Reading a minibinder's interface with L-rhamnose 1-epimerase

A tryptophan stands out on one mostly helical patch of bacterial L-rhamnose 1-epimerase, among neighbours that include alanines, prolines and acidic residues. This patch is the target of a 76-residue minibinder. Every structure and outcome here is computed, and none comes from a binding measurement.

Target sequence: MSPRAPQRHAFVVGVRPEHRERYLDLHRAVWPQVEQTLREANITNYSIFLTGDTLFAYYEYVGDDHEADLARVAADPVSQEWWTHTDPCQRRIAEERVPGALWQPIDEIWHLS

Starting binder sequence: SLTVKEILKAAEYAVSHLPELKSLIQEALKDPDNVSKELAEKIIERYEKDKSEGKIDKVTIKIFEILIEALEKQQQ

Backbone model:
Amino acid sequence: MSPRAPQRHAFVVGVRPEHRERYLDLHRAVWPQVEQTLREANITNYSIFLTGDTLFAYYEYVGDDHEADLARVAADPVSQEWWTHTDPCQRRIAEERVPGALWQPIDEIWHLS
Amino acid sequence: SLTVKEILKAAEYAVSHLPELKSLIQEALKDPDNVSKELAEKIIERYEKDKSEGKIDKVTIKIFEILIEALEKQQQ
């Protein structure tokens, strides 16, 4: 039996210095419904890393239709409320590849399983 | 399953950088269960225009595919 190989996704965004501690405080206790919505969207191994004022996110996707699952996450009312708290702490710092988005995708240049 | 209201909220967030399309979505949010055929047609027309200009990413395209299907079912 061959399990589906995960898709790997990585992103970058800046944290605003005046909101850095707020951002960290929020992520000490991410709301359980937000976490559950991500799990139901087939997202796993999701981490956010910080260095200086730069945030890196990484997750693996194990579902069948990434865009449809992300659309479902986008429609979740609790996740939308969560983002009203996290969005003001962030600022776009990378080349805008996704129009209007704070988090921007970055390229994977090497992988070892 | 997603409701029309939930899809409209996702669309509203996704097109925050596109004021004209956002405004049409906000009008639909005033009564999500009774979006008129005329408003739905305006949304689709503006969406297709913005998409053709490269202003809409692939997750947002999927959101609008779902929205359009939901609006069509609502009107049957």

Each round makes one mutation in the binder, working from the best design so far. A mutation is carried forward only if it improves predicted binding.

Round 1 tries H17M, at a loop histidine that rests against the target's P99 and G100. If the starting design acquires this mutation, which way does predicted binding move?

Result: Downward, most likely. Methionine keeps the contact with G100 but loses P99, which suggests that a flat ring sits better against the proline than a flexible chain does.

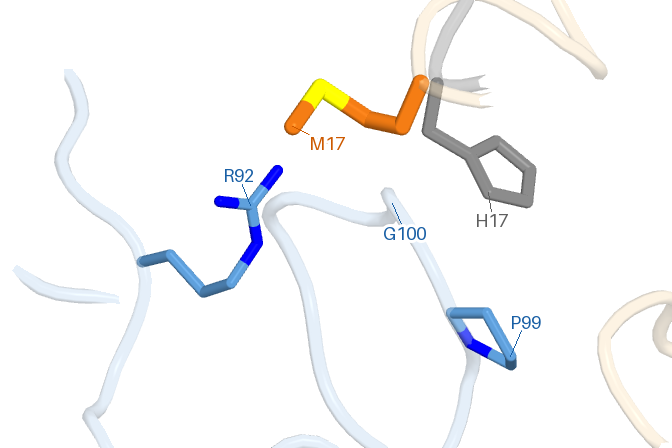
H17M near the target's R92, P99 and G100, with the old side chain in gray, the new one in orange and target residues in blue. These views use one predicted model apiece and draw its polar contacts as dashes; the discussion ignores those that don't recur across predictions.

Round 2 tries I7T in the binder's first helix, where the isoleucine has no lasting contact with the target. Is this variant predicted to bind more tightly than the best design so far?

Result: No, far less tightly. The binder no longer has a reliable placement on the target. Contacts do not explain this, though isoleucine may support the binder's own fold.

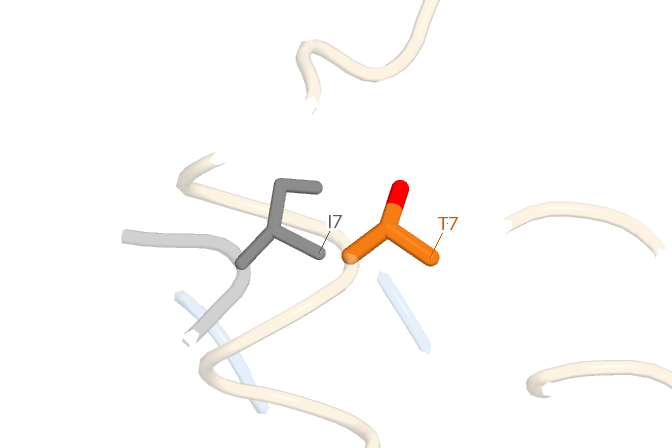
I7T, with no target residue close enough to be drawn.

In round 3 the mutation is K58H, at a lysine in the binder's fourth helix that lies against the target's E67. Can you tell whether it gives the target a stronger partner?

Result: No, a weaker one is predicted. Histidine only grazes E67, although the binder's K62 gains contact with the target's A71. A long, positive side chain probably suits the glutamate better than a mostly neutral ring.

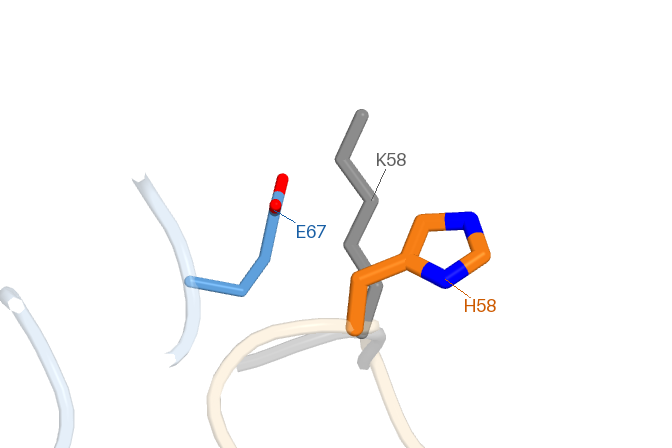
K58H beside the target's E67.

Next door, the binder's V59 nestles against the target's E67 and L70. Which direction does binding move with V59W in round 4?

Result: Steeply downward, by prediction. Tryptophan keeps both contacts and adds the target's H66 and V98, while the binder's K58 forms a salt bridge with E67. These gains do not account for the drop; perhaps the bulky ring strains the fit of the helix.

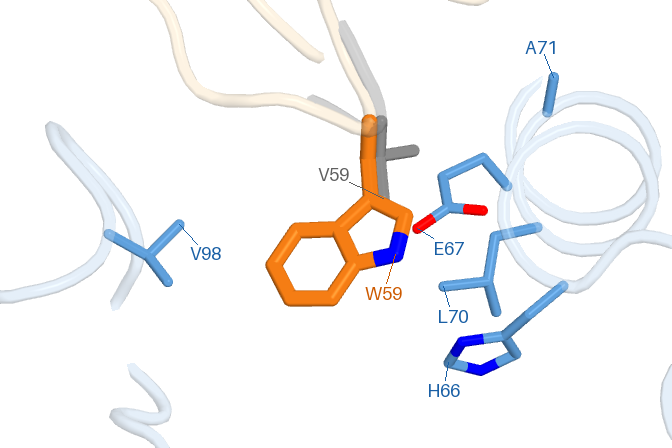
V59W among the target's H66, E67, L70, A71 and V98.

Round 5 brings A10S to the first helix, where the alanine meets the target's A74 and A75. Suppose the best design so far takes it on: where would binding go?

Result: Far downward, the prediction says, and no dependable bound arrangement emerges. A hydroxyl may be hard to accommodate against two methyl groups, which offer it no hydrogen bond.

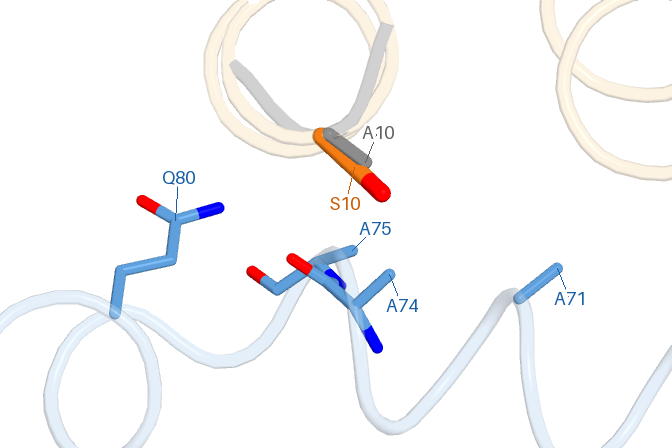
A10S laid onto the earlier design's pose, with the target's A71, A74, A75 and Q80.

The binder's K62 forms a salt bridge with the target's D65 and leans on E67 and A68. Does round 6's K62F variant hold the target more tightly?

Result: No, its modelled hold is much looser. Phenylalanine touches the target's A68 and A71, and the binder's V59 also reaches A71, but position 62 loses both acidic partners. The added nonpolar contact apparently cannot replace the charge pairing.

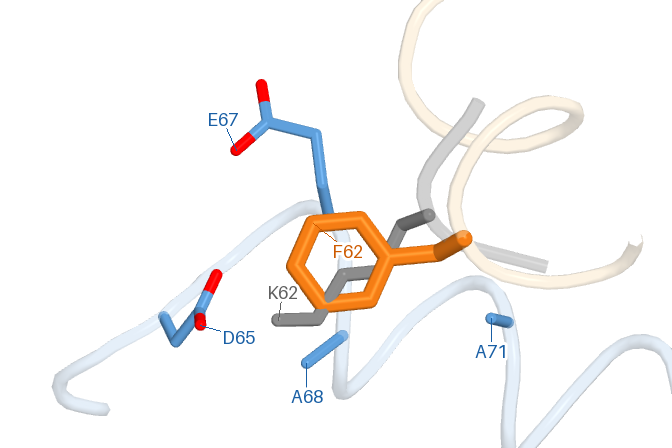
K62F with the target's D65, E67, A68 and A71.

Round 7 returns with K58T to the lysine lying along the target's E67. Would you expect a stronger partner for the target?

Result: No, a far weaker one is predicted, with no trustworthy position on the target. Threonine and histidine both lack lysine's reach and dependable positive charge, which may be why neither can stand in for it.

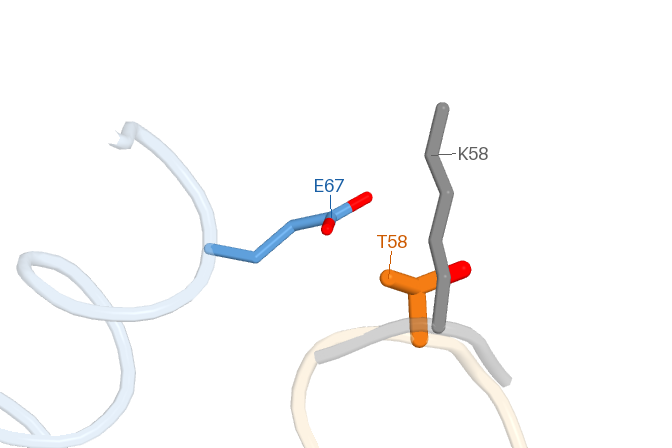
K58T beside the target's E67.

The binder's Y13, in the first helix, makes a hydrogen bond to the target's D87. Which way does binding move with Y13A in round 8?

Result: Sharply downward in the computation, which leaves the binder's placement uncertain. Alanine is short and has no polar group to offer the aspartate, so the helix probably loses an anchor.

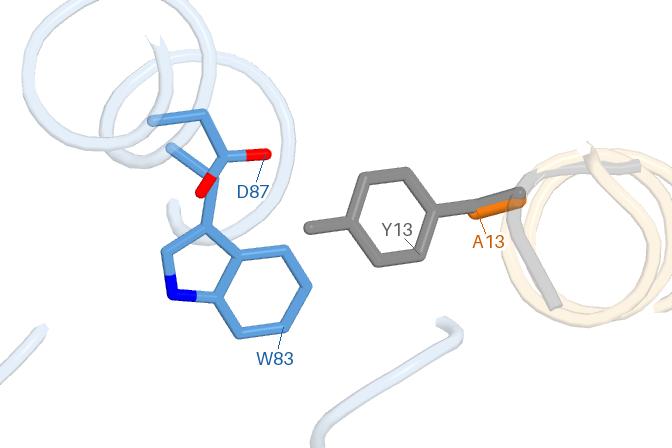
Y13A laid onto the earlier design's pose, with the target's W83 and D87.

Round 9 tries E6N, at a first-helix glutamate that only brushes the target's A75, P77 and Q80. If the best design so far acquires it, which direction would binding take?

Result: Upward, by prediction, so E6N is carried forward. Asparagine settles against P77 and hydrogen-bonds to Q80 through both backbone and side chain. A shorter, neutral amide seems to fit here better than a charged carboxylate.

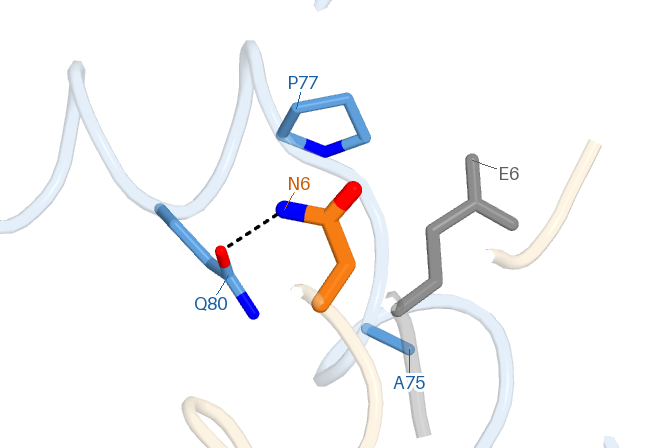
E6N with the target's A75, P77 and Q80.

Round 10 applies N6L to that asparagine, with its hold on the target's P77 and Q80. Is the variant expected to bind more tightly than the best design so far?

Result: No, much less tightly. Leucine still rests on P77, but the hydrogen bonds to Q80 are gone. The two side chains are similar in size, so polarity is the likely difference.

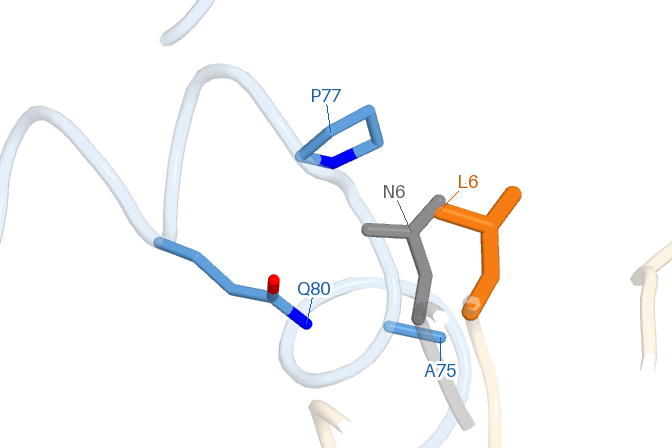
N6L with the target's A75, P77 and Q80.

In round 11, A10G removes the methyl group facing the target's A74 and A75. Can you judge whether this makes a stronger partner?

Result: No, a roughly equivalent one is predicted, and alanine stays. Glycine just skims the target's A74 and Q80. The binder's I63 picks up A74, while its N6 loses the side-chain hydrogen bond to Q80, so gains and losses may cancel.

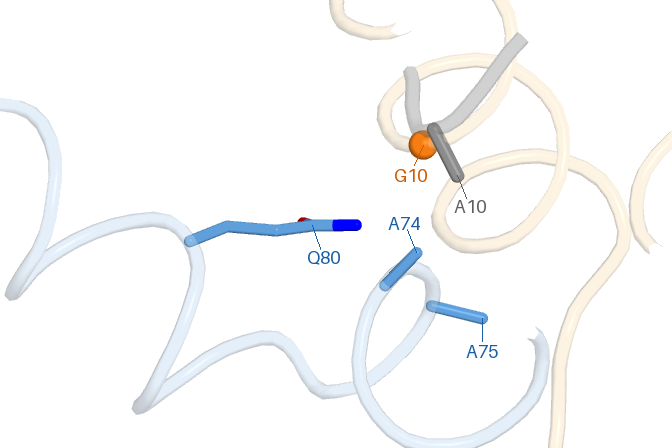
A10G with the target's A74, A75 and Q80.

The binder's K9, also in the first helix, makes only glancing contact with the target's Q80. Where does binding go with K9G in round 12?

Result: Downward, as modelled. Glycine's contact with Q80 is similarly faint. The binder's N6 loses its side-chain hydrogen bond to Q80, and its K62 gains the target's A71. That bond also disappears in round 11 without a net cost, so glycine's tendency to loosen helices may matter more.

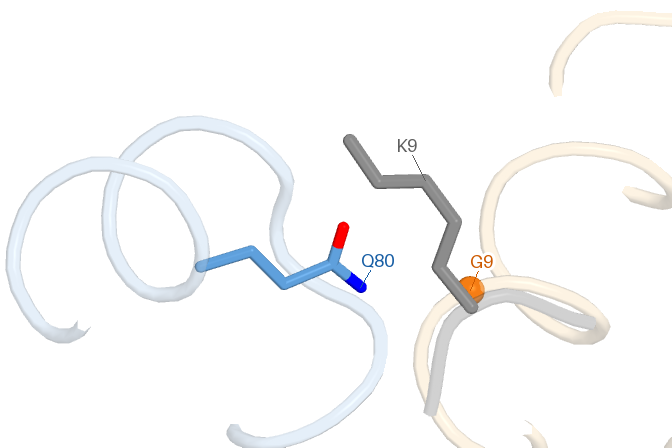
K9G beside the target's Q80.

Round 13 tries A10L, again at the alanine set against the target's A74 and A75. Were the best design so far to take this mutation, which way would binding move?

Result: Far downward, most likely, as the prediction finds no convincing way to seat the binder. With glycine tolerated and serine not, the simplest reading is that there is room for nothing larger than alanine.

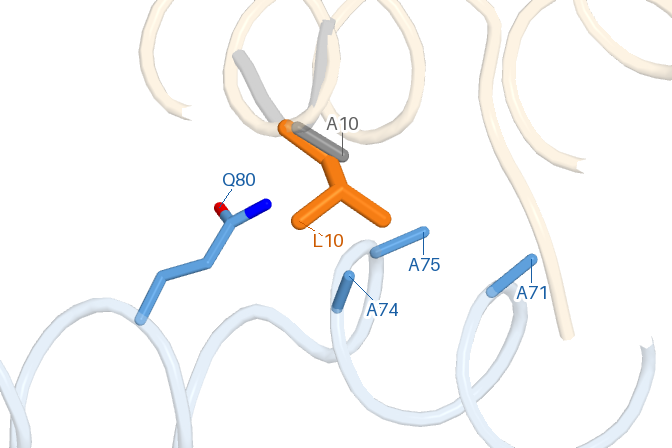
A10L laid onto the earlier design's pose, with the target's A71, A74, A75 and Q80.

In the best design so far, the binder's I7 lightly touches the target's A75. Does round 14's I7V variant bind more tightly?

Result: No, it is predicted to bind far less tightly. Valine has no persistent target contact, and the binder's N6 loses its side-chain hydrogen bond to the target's Q80. Such small changes hardly explain the drop. As with threonine, a shorter side chain may leave the binder's own packing incomplete.

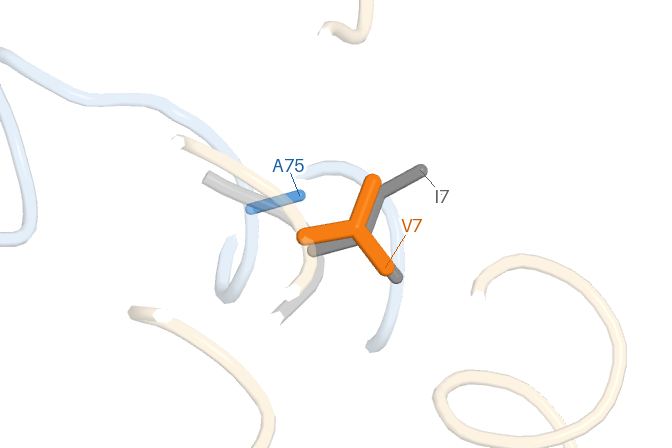
I7V near the target's A75.

Round 15 tries Y13R, at the tyrosine that now both hydrogen-bonds to the target's D87 and lies against it. Can you work out whether the target gets a stronger partner?

Result: Yes, a far stronger one is predicted, and Y13R is kept alongside E6N. Arginine forms a salt bridge with D87 and lies on the target's W83, while the binder's I63 gains the target's A74. Arginine's flat, positive tip plausibly suits both a carboxylate and an aromatic ring.

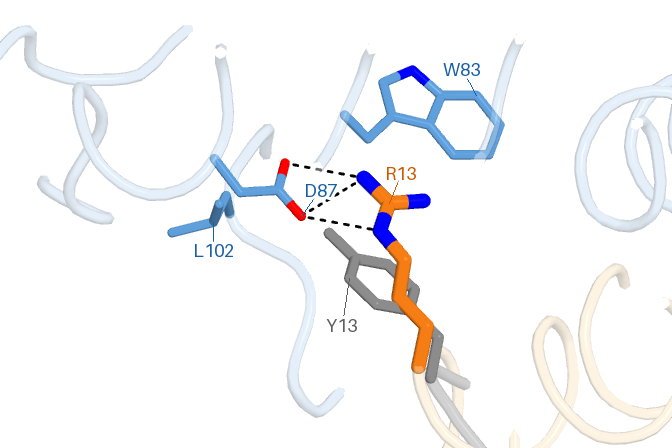
Y13R with the target's W83, D87 and L102.

The binder's K9 now sits against the target's Q80. Which direction does predicted binding move with K9T in round 16?

Result: Nowhere; it stays about flat, and lysine remains. Threonine keeps the contact with Q80, although the binder's N6 loses its side-chain hydrogen bond there. Set beside K9G, this suggests that having a side chain at position 9 matters more than having a charge.

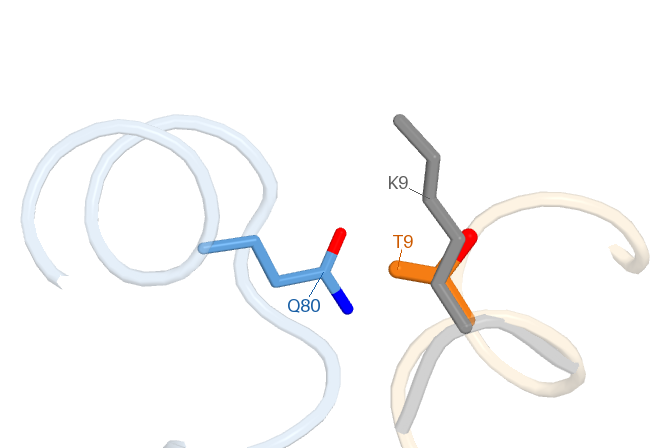
K9T beside the target's Q80.

Round 17 repeats A10L, now with R13 in the binder and the alanine still against the target's A74 and A75. If this design acquires the mutation, where would binding go?

Result: Far downward again, by prediction, with no settled binding position. The salt bridge one helical turn away apparently cannot make up for crowding here.

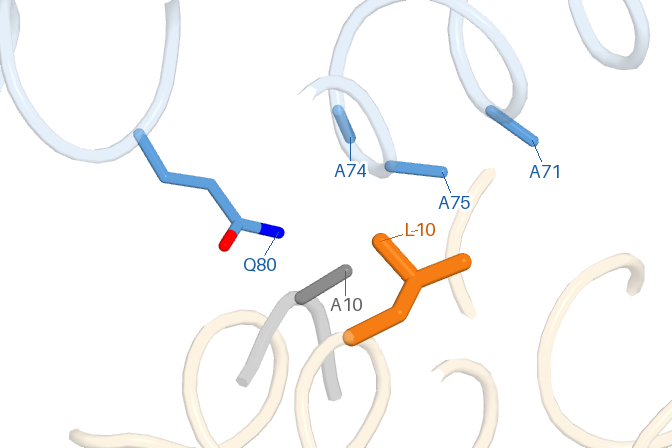
A10L with the target's A71, A74, A75 and Q80.

Round 18 tries I66F in the fourth helix, where the isoleucine scarcely reaches the target's A71. Is this variant expected to bind more tightly than the best design so far?

Result: Yes, more tightly, and I66F is kept. Phenylalanine spreads across the target's A68, A71 and R72. Elsewhere, the binder's L2 and I63 lose their contacts with the target's A75 and A74, respectively, and its N6 loses the side-chain hydrogen bond to Q80. The ring's broad cover of the target helix seems to outweigh these losses.

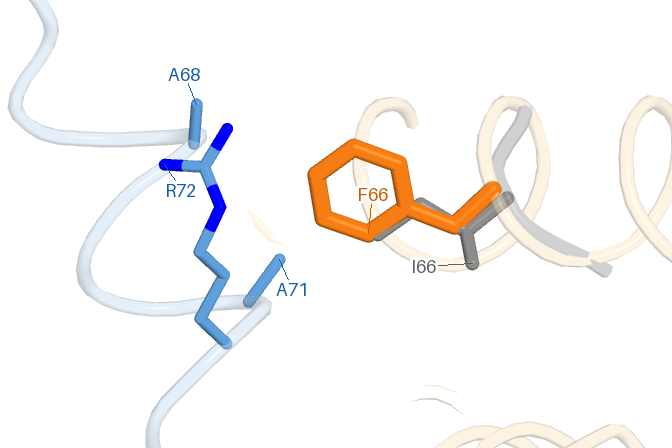
I66F with the target's A68, A71 and R72.

The best design overall carries E6N, Y13R and I66F. It is predicted to bind far better than the start, and its interface is modelled with confidence.

Final binder sequence: SLTVKNILKAAERAVSHLPELKSLIQEALKDPDNVSKELAEKIIERYEKDKSEGKIDKVTIKIFEFLIEALEKQQQ

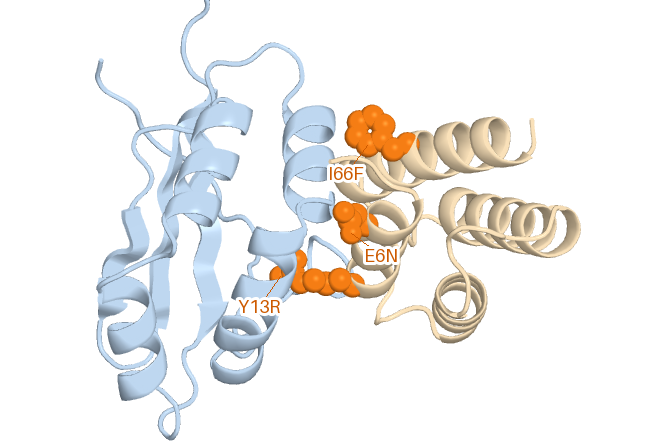
The whole final complex, with the target in pale blue, the binder in pale orange and the side chains that differ from the start as orange spheres.

The predictions favor a binder whose first and fourth helices fit closely around the target's alanines and bring positive charges to its acidic residues. On the first helix, that means asparagine at 6 for the target's P77 and Q80, alanine or glycine at 10 facing A74, and arginine at 13 for W83 and D87. Isoleucine is preferred at 7, lysine or threonine serves at 9, and histidine beats methionine at loop position 17. On the fourth helix, they favor lysines at 58 and 62 by the target's E67 and D65, a compact valine at 59, and phenylalanine at 66 over A68, A71 and R72.

The same predictions argue against replacing those two lysines, enlarging position 10, shortening position 7, or placing leucine at 6, glycine at 9, alanine at 13 or tryptophan at 59. Added bulk is favored at 66, where the old side chain falls short of the target, and disfavored at 10 and 59, where small ones already meet it.